Design review: a minibinder against an ATP-binding cassette domain-containing protein

The target is an ATP-binding cassette domain-containing protein from Bacteroidota, possibly a single domain of it: MCGLTKPDSGDIFINNKKLETNHLDSFRKKVGYITQDPVIFDDTIFNNVTFWDEKTPENLKRFWACIELVALTGFMNDLDKKEDSPLGSNGVLVSGGQKQRISIARELYKDIELLIMDEATSALDSETENYIKENIERLQGKYTMVIIAHRLSTIKHADSIYVMEKGEIIEHGNYNELYQQNGKFKQMVDLQDLNNQ

The starting design is a 79-residue helical minibinder: MKYEKMLELLISYLEEAAEDDELSEELKEIAYFYYRRAEFVYEKYKKSGTVSEKQLEPIKDFLAEYFPEEVQELLEELR

This is the structural model for those sequences.
Amino acid sequence: MCGLTKPDSGDIFINNKKLETNHLDSFRKKVGYITQDPVIFDDTIFNNVTFWDEKTPENLKRFWACIELVALTGFMNDLDKKEDSPLGSNGVLVSGGQKQRISIARELYKDIELLIMDEATSALDSETENYIKENIERLQGKYTMVIIAHRLSTIKHADSIYVMEKGEIIEHGNYNELYQQNGKFKQMVDLQDLNNQ
Amino acid sequence: MKYEKMLELLISYLEEAAEDDELSEELKEIAYFYYRRAEFVYEKYKKSGTVSEKQLEPIKDFLAEYFPEEVQELLEELR
């Protein structure tokens, strides 16, 4: 996992504090990880997000706060059973974009400080992608986010982009700075743009 | 019941599975998913003393599939 194993060289810093090896377990508990193919149980939205937590008023409030952060409130309000609505085996009853939002809500329901997303937006349509980008920006105000991207359009507005080659950071900057440097990042952007003109 | 010890063992086995290079990347990802859920359950258990069999069952089922003999024996002994 990126940033979750001891690096070959250098140190890991959290909130301007050097992370010592004896604090890595505490840091790992504060990390949420989003994958392309989230696990979805044949159970309710509530149980999928909360991992069968108790349905107390406090936990319901927390659940709905997470639903709002991932832009699922409208979807949920159209469902007869709301939080008790079933998702089906492997989430057959929801779209791929809705699965990803549920996966994000699931991680936000934990008490996290860092969210790692590995191409979580790649399965989304363009309208859903825009909603997720807006909520990522809002989450950036509350959480530190690391996005591992194959589609460079996903990270166009990132605060910092790190380009890695053979385990080393070879370029660093925002999108426009890296594109103007005519390096590896520009090559990757231009290669992806060939299909789109 | 020995829930604290059970959860610590489940977390340990899930962490080992998530780092086991003999498993596919897909299975390691699933092991990591359950590892994070088991830690969430353990933290809640330490604060409130509650854990649900619904929370434990998918974790135990995953481990029994991929570490059947060792895990099954240990989990039965702890129940």
């Amino acid at each position: 996992m990126c940033g979750l194993t001891k690096p070959d060289s250098g140190d890991i810093f959290i909130n301007n504090k050097k992370l010592e090896t004896n604090h890595l377990d505490s840091f790992r508990k504060k990390v949420g990880y989003i994958t392309q193919d989230p696990v979805i149980f044949d159970d309710t939205i509530f149980n999928n997000v909360t991992f069968w937590d108790e349905k107390t008023p406090e936990n319901l409030k927390r659940f709905w706060a997470c639903i709002e952060l991932v832009a699922l409130t409208g979807f949920m309000n159209d469902l007869d059973k709301k939080e008790d609505s079933p998702l089906g085996s492997n989430g057959v009853l929801v779209s791929g974009g809705q699965k990803q939002r549920i996966s994000i809500a699931r991680e936000l329901y934990k008490d996290i400080e860092l969210l790692i997303m590995d191409e979580a937006t790649s399965a989304l349509d363009s309208e859903t992608e825009n909603y997720i980008k807006e909520n990522i920006e809002r989450l950036q105000g509350k959480y530190t986010m690391v996005i591992i991207a194959h589609r460079l359009s996903t990270i166009k507005h990132a605060d910092s982009i790190y380009v890695m080659e053979k385990g080393e950071i070879i370029e660093h900057g925002n999108y426009n700075e890296l594109y103007q440097q005519n390096g590896k990042f520009k090559q990757m952007v231009d290669l992806q743009d060939l299909n789109n003109q | 019941m020995k829930y604290e010890k059970m959860l610590e063992l489940l977390i340990s086995y899930l962490e080992e599975a998530a780092e086991d290079d003999e498993l596919s990347e897909e299975l390691k990802e699933i092991a990591y998913f359950y590892y994070r859920r088991a830690e969430f359950v353990y933290e809640k258990y330490k604060k409130s003393g509650t854990v649900s069999e619904k929370q434990l069952e998918p974790i135990k089922d995953f481990l029994a599939e991929y570490f059947p003999e060792e895990v099954q024996e240990l989990l039965e002994e702890l129940r």

All structures and outcomes here are model predictions, and experiments might show something different.

The site on the target combines a hydrophobic patch, made of loop residues V39, F41, F51 and W52, with a charged helical stretch around R106, E107 and K110. Target R28 and K29 add positive charge, and target D37 and D53 add negative charge.

The binder meets this surface with helices 2 and 3. At the start, its F33, Y34, V41, P58 and I59 cover the hydrophobic patch, while its K54 and Q55 lie against target W52. Binder R37 and F40 face the charged stretch, and binder K44 pairs with target D53.

1. K46L, in binder helix 2, leaves the ranking essentially unchanged. Neither the lysine nor the leucine makes a steady contact with the target, so the added hydrophobic surface apparently has nothing to bury itself against. The starting design stays in place.

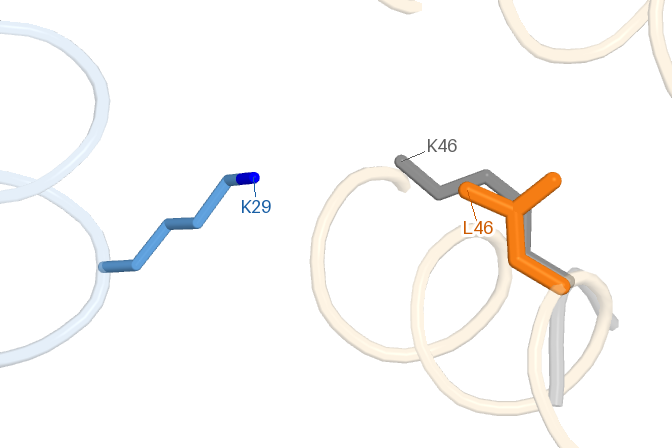
Binder K46L near target K29, with the old side chain in gray, the new one in orange and target residues in blue. Only one of the repeated predictions is pictured each time, with dashes for its possible hydrogen bonds; some don't hold up in repeat predictions, and the text doesn't count them.

2. I59E, in helix 3, is predicted to destabilize the complex severely. The isoleucine rests against target F51, whereas the glutamate variant has no reliable binding pose. A likely reason is that a carboxylate pressed against an aromatic ring gives up its water without gaining a polar partner. The mutation is dropped.

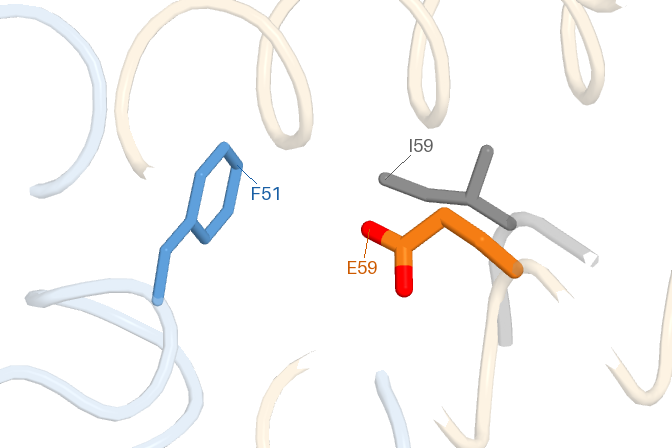
Binder I59E with target F51.

3. V41I in helix 2 and K54N in helix 3 together rank far lower than the start. Binder V41 normally touches target F51 and binder K54 lies along target W52, but this variant cannot be placed on the target with confidence. The extra carbon of isoleucine could crowd F51, or the short, polar asparagine could cover W52 poorly. The pair does not separate these possibilities, and neither mutation is kept.

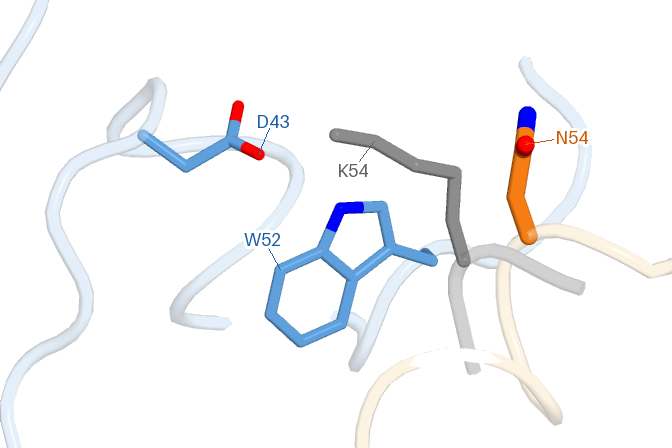
Binder K54N with target D43 and W52.

4. With E29S, in helix 2, the ranking hardly moves. The glutamate only grazes target T35, and the serine has no lasting contact. Binder R37 also stops resting against target R106. These contacts seem to count for little, and the binder keeps E29.

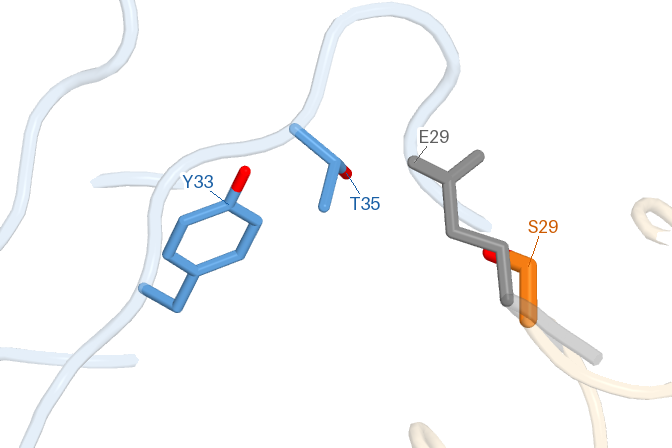
Binder E29S with target Y33 and T35.

5. E26K in helix 2, combined with P58M in helix 3, is predicted to stabilize the complex. Binder E26 has no steady partner, whereas K26 forms a salt bridge with target D37. M58 touches the same target residues as the proline, F41, F51 and W52, and binder Y34 now reaches target F51 as well. Methionine is long and flexible enough to mold itself to aromatic rings, and it restores a backbone NH that proline denies the helix. Either mutation could account for the gain on this evidence. Both are carried forward in what becomes the best design so far.

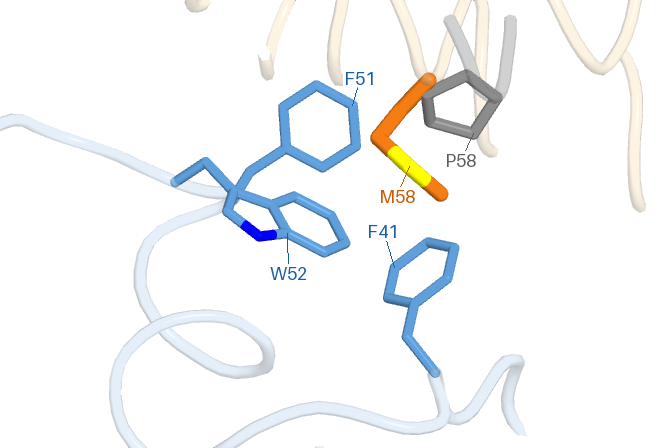
Binder P58M with target F41, F51 and W52.

6. I59V, in helix 3, ranks about level with the best design so far. Valine is one carbon smaller but still contacts target F51. Set beside I59E, this suggests that nonpolar character matters more here than exact size. I59 is retained.

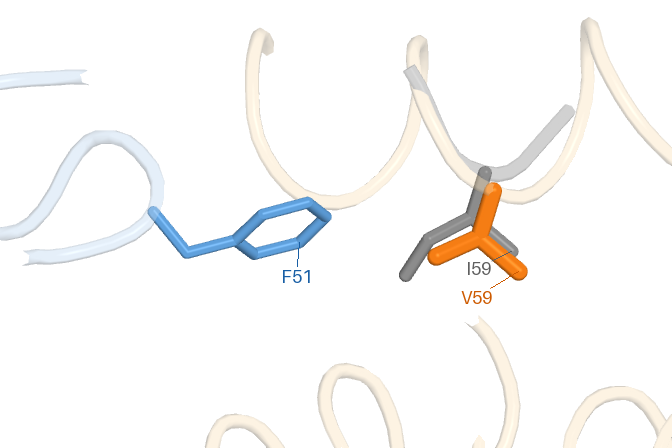
Binder I59V with target F51.

7. S52A, in the loop before helix 3, and Q55D, within that helix, give a variant that ranks much lower. Binder S52 only brushes target W52, but Q55 hydrogen bonds to the backbone of target F51 and lies against both F51 and W52. No dependable pose emerges after the change. Q55D is the likelier cause, since aspartate is shorter, cannot donate a side-chain hydrogen bond and brings a charge to the aromatic patch. It is not tested alone, however, and both mutations are discarded.

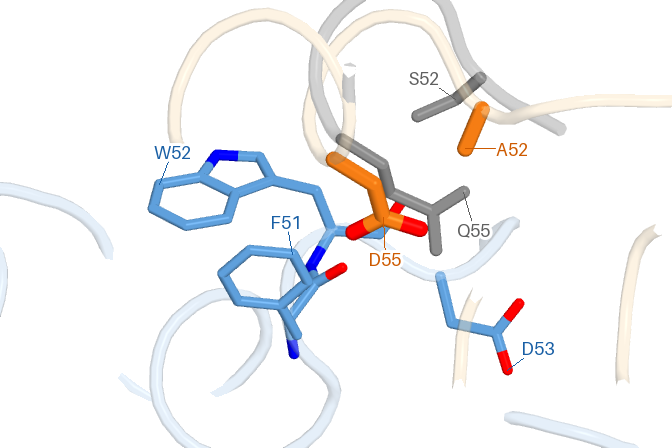
Binder Q55D and S52A, laid onto the earlier design's pose, with target F51, W52 and D53.

8. F40Y in helix 2 with K54Y in helix 3 is predicted to be strongly destabilizing. Before the change, binder F40 sits against target Y109 and K110, and binder K54 against target W52. Afterward, the binder's placement is too uncertain to assign contacts. The new hydroxyl at 40 may lack room or a partner, or the rigid ring at 54 may fit poorly where a flexible chain lay. This variant shares a change at 54 with variant 3, which casts suspicion on that position without settling the matter. Neither tyrosine is adopted.

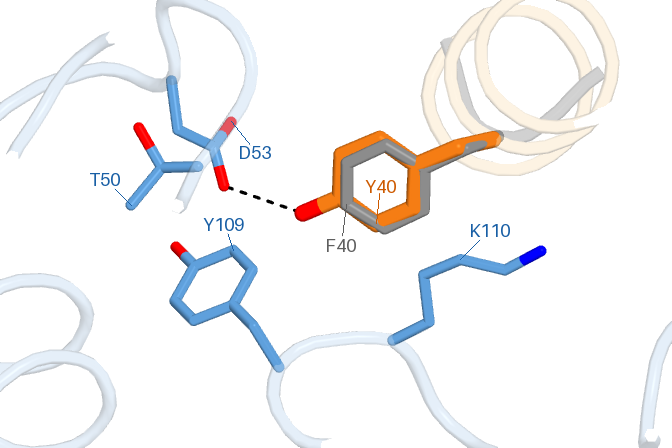
Binder F40Y with target T50, D53, Y109 and K110.

9. K44R, in helix 2, makes no appreciable difference to the ranking. Arginine preserves the salt bridge with target D53, though it also comes near the positive charge of target R62. Either basic side chain appears to serve, and the lysine stays.

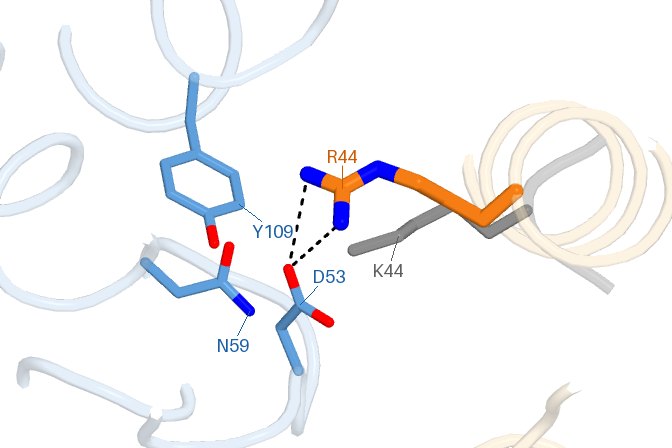
Binder K44R with target D53, N59 and Y109.

10. K44H in helix 2 and S52T in the following loop rank roughly even with the best design so far. Histidine, shorter and mostly uncharged, loses the salt bridge and retains only a faint contact with target D53. Threonine improves on the serine's glancing contact, hydrogen bonding to the backbone of target W52 and touching target D53 and E54. A loss and a gain may cancel, or both may be small. The pair is not carried forward.

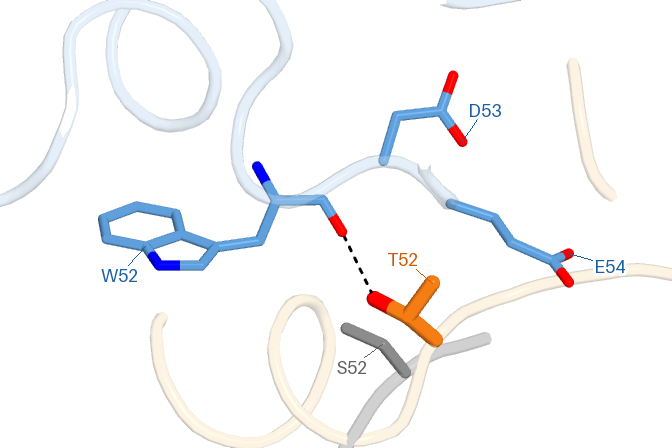
Binder S52T with target W52, D53 and E54.

11. K26E restores the original helix 2 residue, and the predicted stability is about the same. The salt bridge with target D37 disappears and the glutamate finds no replacement, so that bridge appears to contribute little. This variant is also the starting design with P58M alone, which points to the methionine as the main source of the gain in variant 5. The best design so far keeps K26.

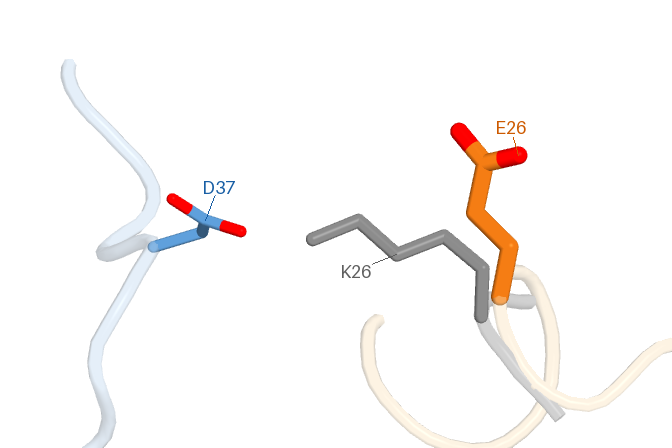
Binder K26E with target D37.

12. K54A, in helix 3, ranks lower. Alanine still touches target W52, but the contacts around target F51 shift, with binder V41 losing it and binder F33 gaining it. The lysine's long chain plausibly covers more of the tryptophan and helps seat the binder, although its charge may matter too. This single mutation shows that position 54 is sensitive, consistent with variants 3 and 8, though it does not explain the full size of their losses. K54 remains.

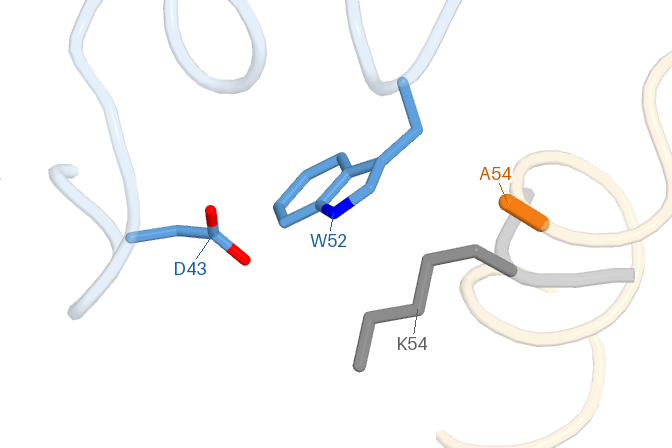
Binder K54A with target D43 and W52.

13. R37E, a charge reversal in helix 2, ranks higher. The arginine forms a salt bridge with target E107 but sits close to the positive charges of target R106 and K110. Glutamate makes the opposite trade, pairing with K110 while lying near E107, and it keeps the contact with target F51. Binder R36 also settles against target K110, and binder E29 against target T35. The inference is that this mostly basic stretch suits an acid better, even with E107 nearby. E37 joins K26 and M58 in the best design so far.

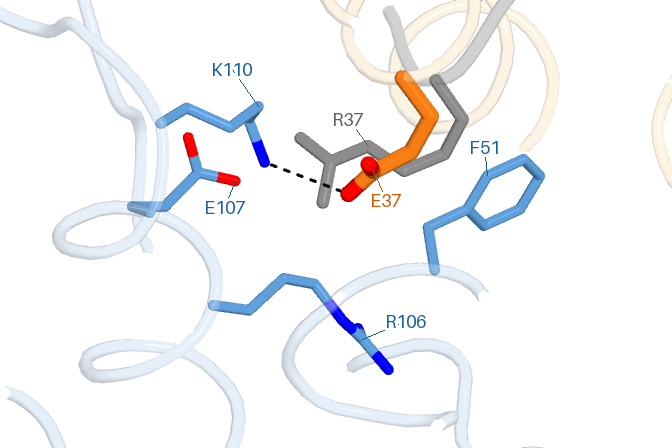
Binder R37E with target F51, R106, E107 and K110.

14. K47R, at the end of helix 2, has a neutral effect on the ranking. Neither side chain engages the target consistently, and the charge is unchanged, so the interface has little to respond to. The binder keeps K47.

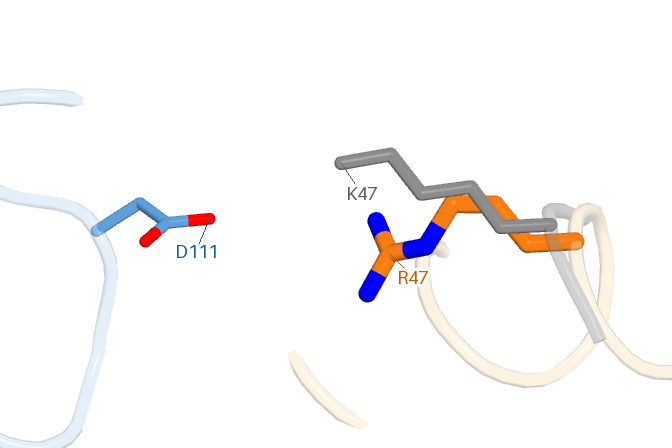
Binder K47R near target D111.

15. E19D in helix 1 plus F33K in helix 2 is predicted to destabilize the complex. The shorter aspartate loses the salt bridge that E19 makes with target R28. Binder F33 contacts target V39, F41 and R106, and of these the lysine keeps only V39. Binder K26 also loses its hydrogen bond and salt bridge to target D37, and binder E29 leaves target T35. Replacing a ring on the hydrophobic patch with a charged chain is the more plausible cause, but the two mutations are not separated. Both are dropped.

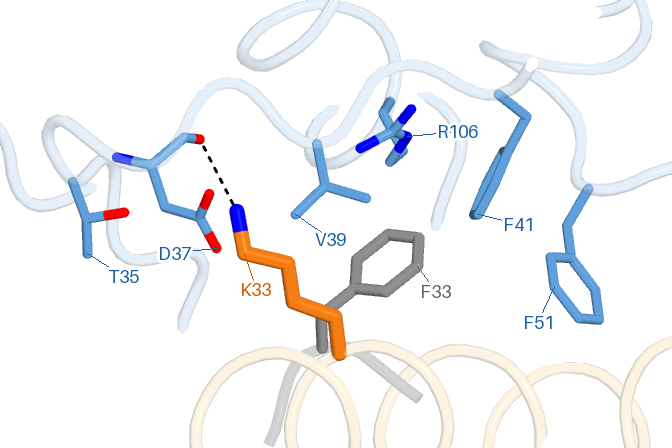
Binder F33K with target T35, D37, V39, F41, F51 and R106.

16. Y32F in helix 2, together with S52T in the loop, produces no clear shift in rank. The tyrosine only skims target R28 and V31, and the phenylalanine has no steady contact. Binder S52 by now hydrogen bonds to the backbone of target W52; threonine keeps that bond and adds contacts with target D53 and E54. Meanwhile, binder E19 loses its salt bridge with target R28, and binder R36 no longer rests against target K110. As in variant 10, the threonine's extra contacts come with no net gain, and neither mutation is kept.

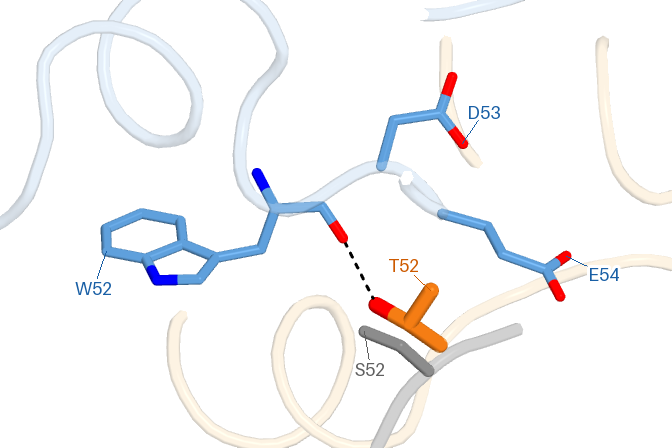
Binder S52T with target W52, D53 and E54.

The best design overall is variant 13, which carries E26K, R37E and P58M: MKYEKMLELLISYLEEAAEDDELSEKLKEIAYFYYREAEFVYEKYKKSGTVSEKQLEMIKDFLAEYFPEEVQELLEELR

It ranks far higher than the start, and its interface is predicted with confidence.

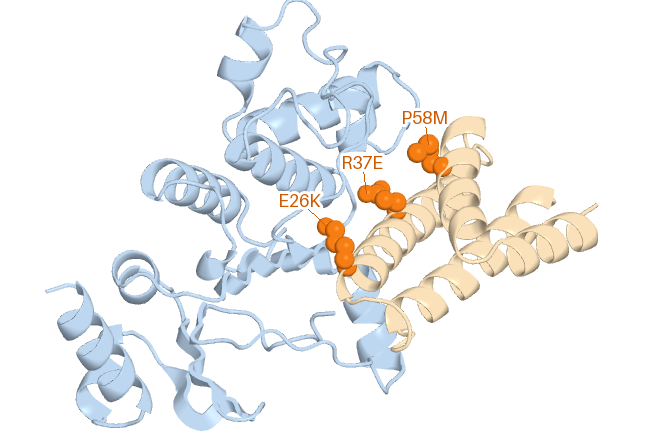
The whole final complex, with the target in pale blue, the binder in pale orange and the side chains that differ from the start as orange spheres.

The predictions favor a binder that covers target V39, F41, F51 and W52 with largely nonpolar surface. In this design that means aromatic rings at 33 and 34, valine at 41, methionine in preference to proline at 58, and isoleucine or valine at 59. They also favor keeping the long lysine at 54 against target W52 and the glutamine at 55 that bonds to the backbone of target F51. At the charged stretch, glutamate is preferred over arginine at 37, opposite target K110, with phenylalanine alongside at 40. The evidence for binder positions 33, 40, 41 and 55 comes only from paired mutations, and Y34 is untested.

The changes to avoid are an acid at 59, a shortened side chain at 54 and, less certainly, new charges at 33 or 55. Binder positions 26, 29, 32, 44, 46, 47 and 52 appear more tolerant, and the salt bridges to target R28, D37 and D53 can each be lost with little net predicted effect. The predictions reward fit over the aromatic patch and the charge match near target K110 more than added contacts around the rim.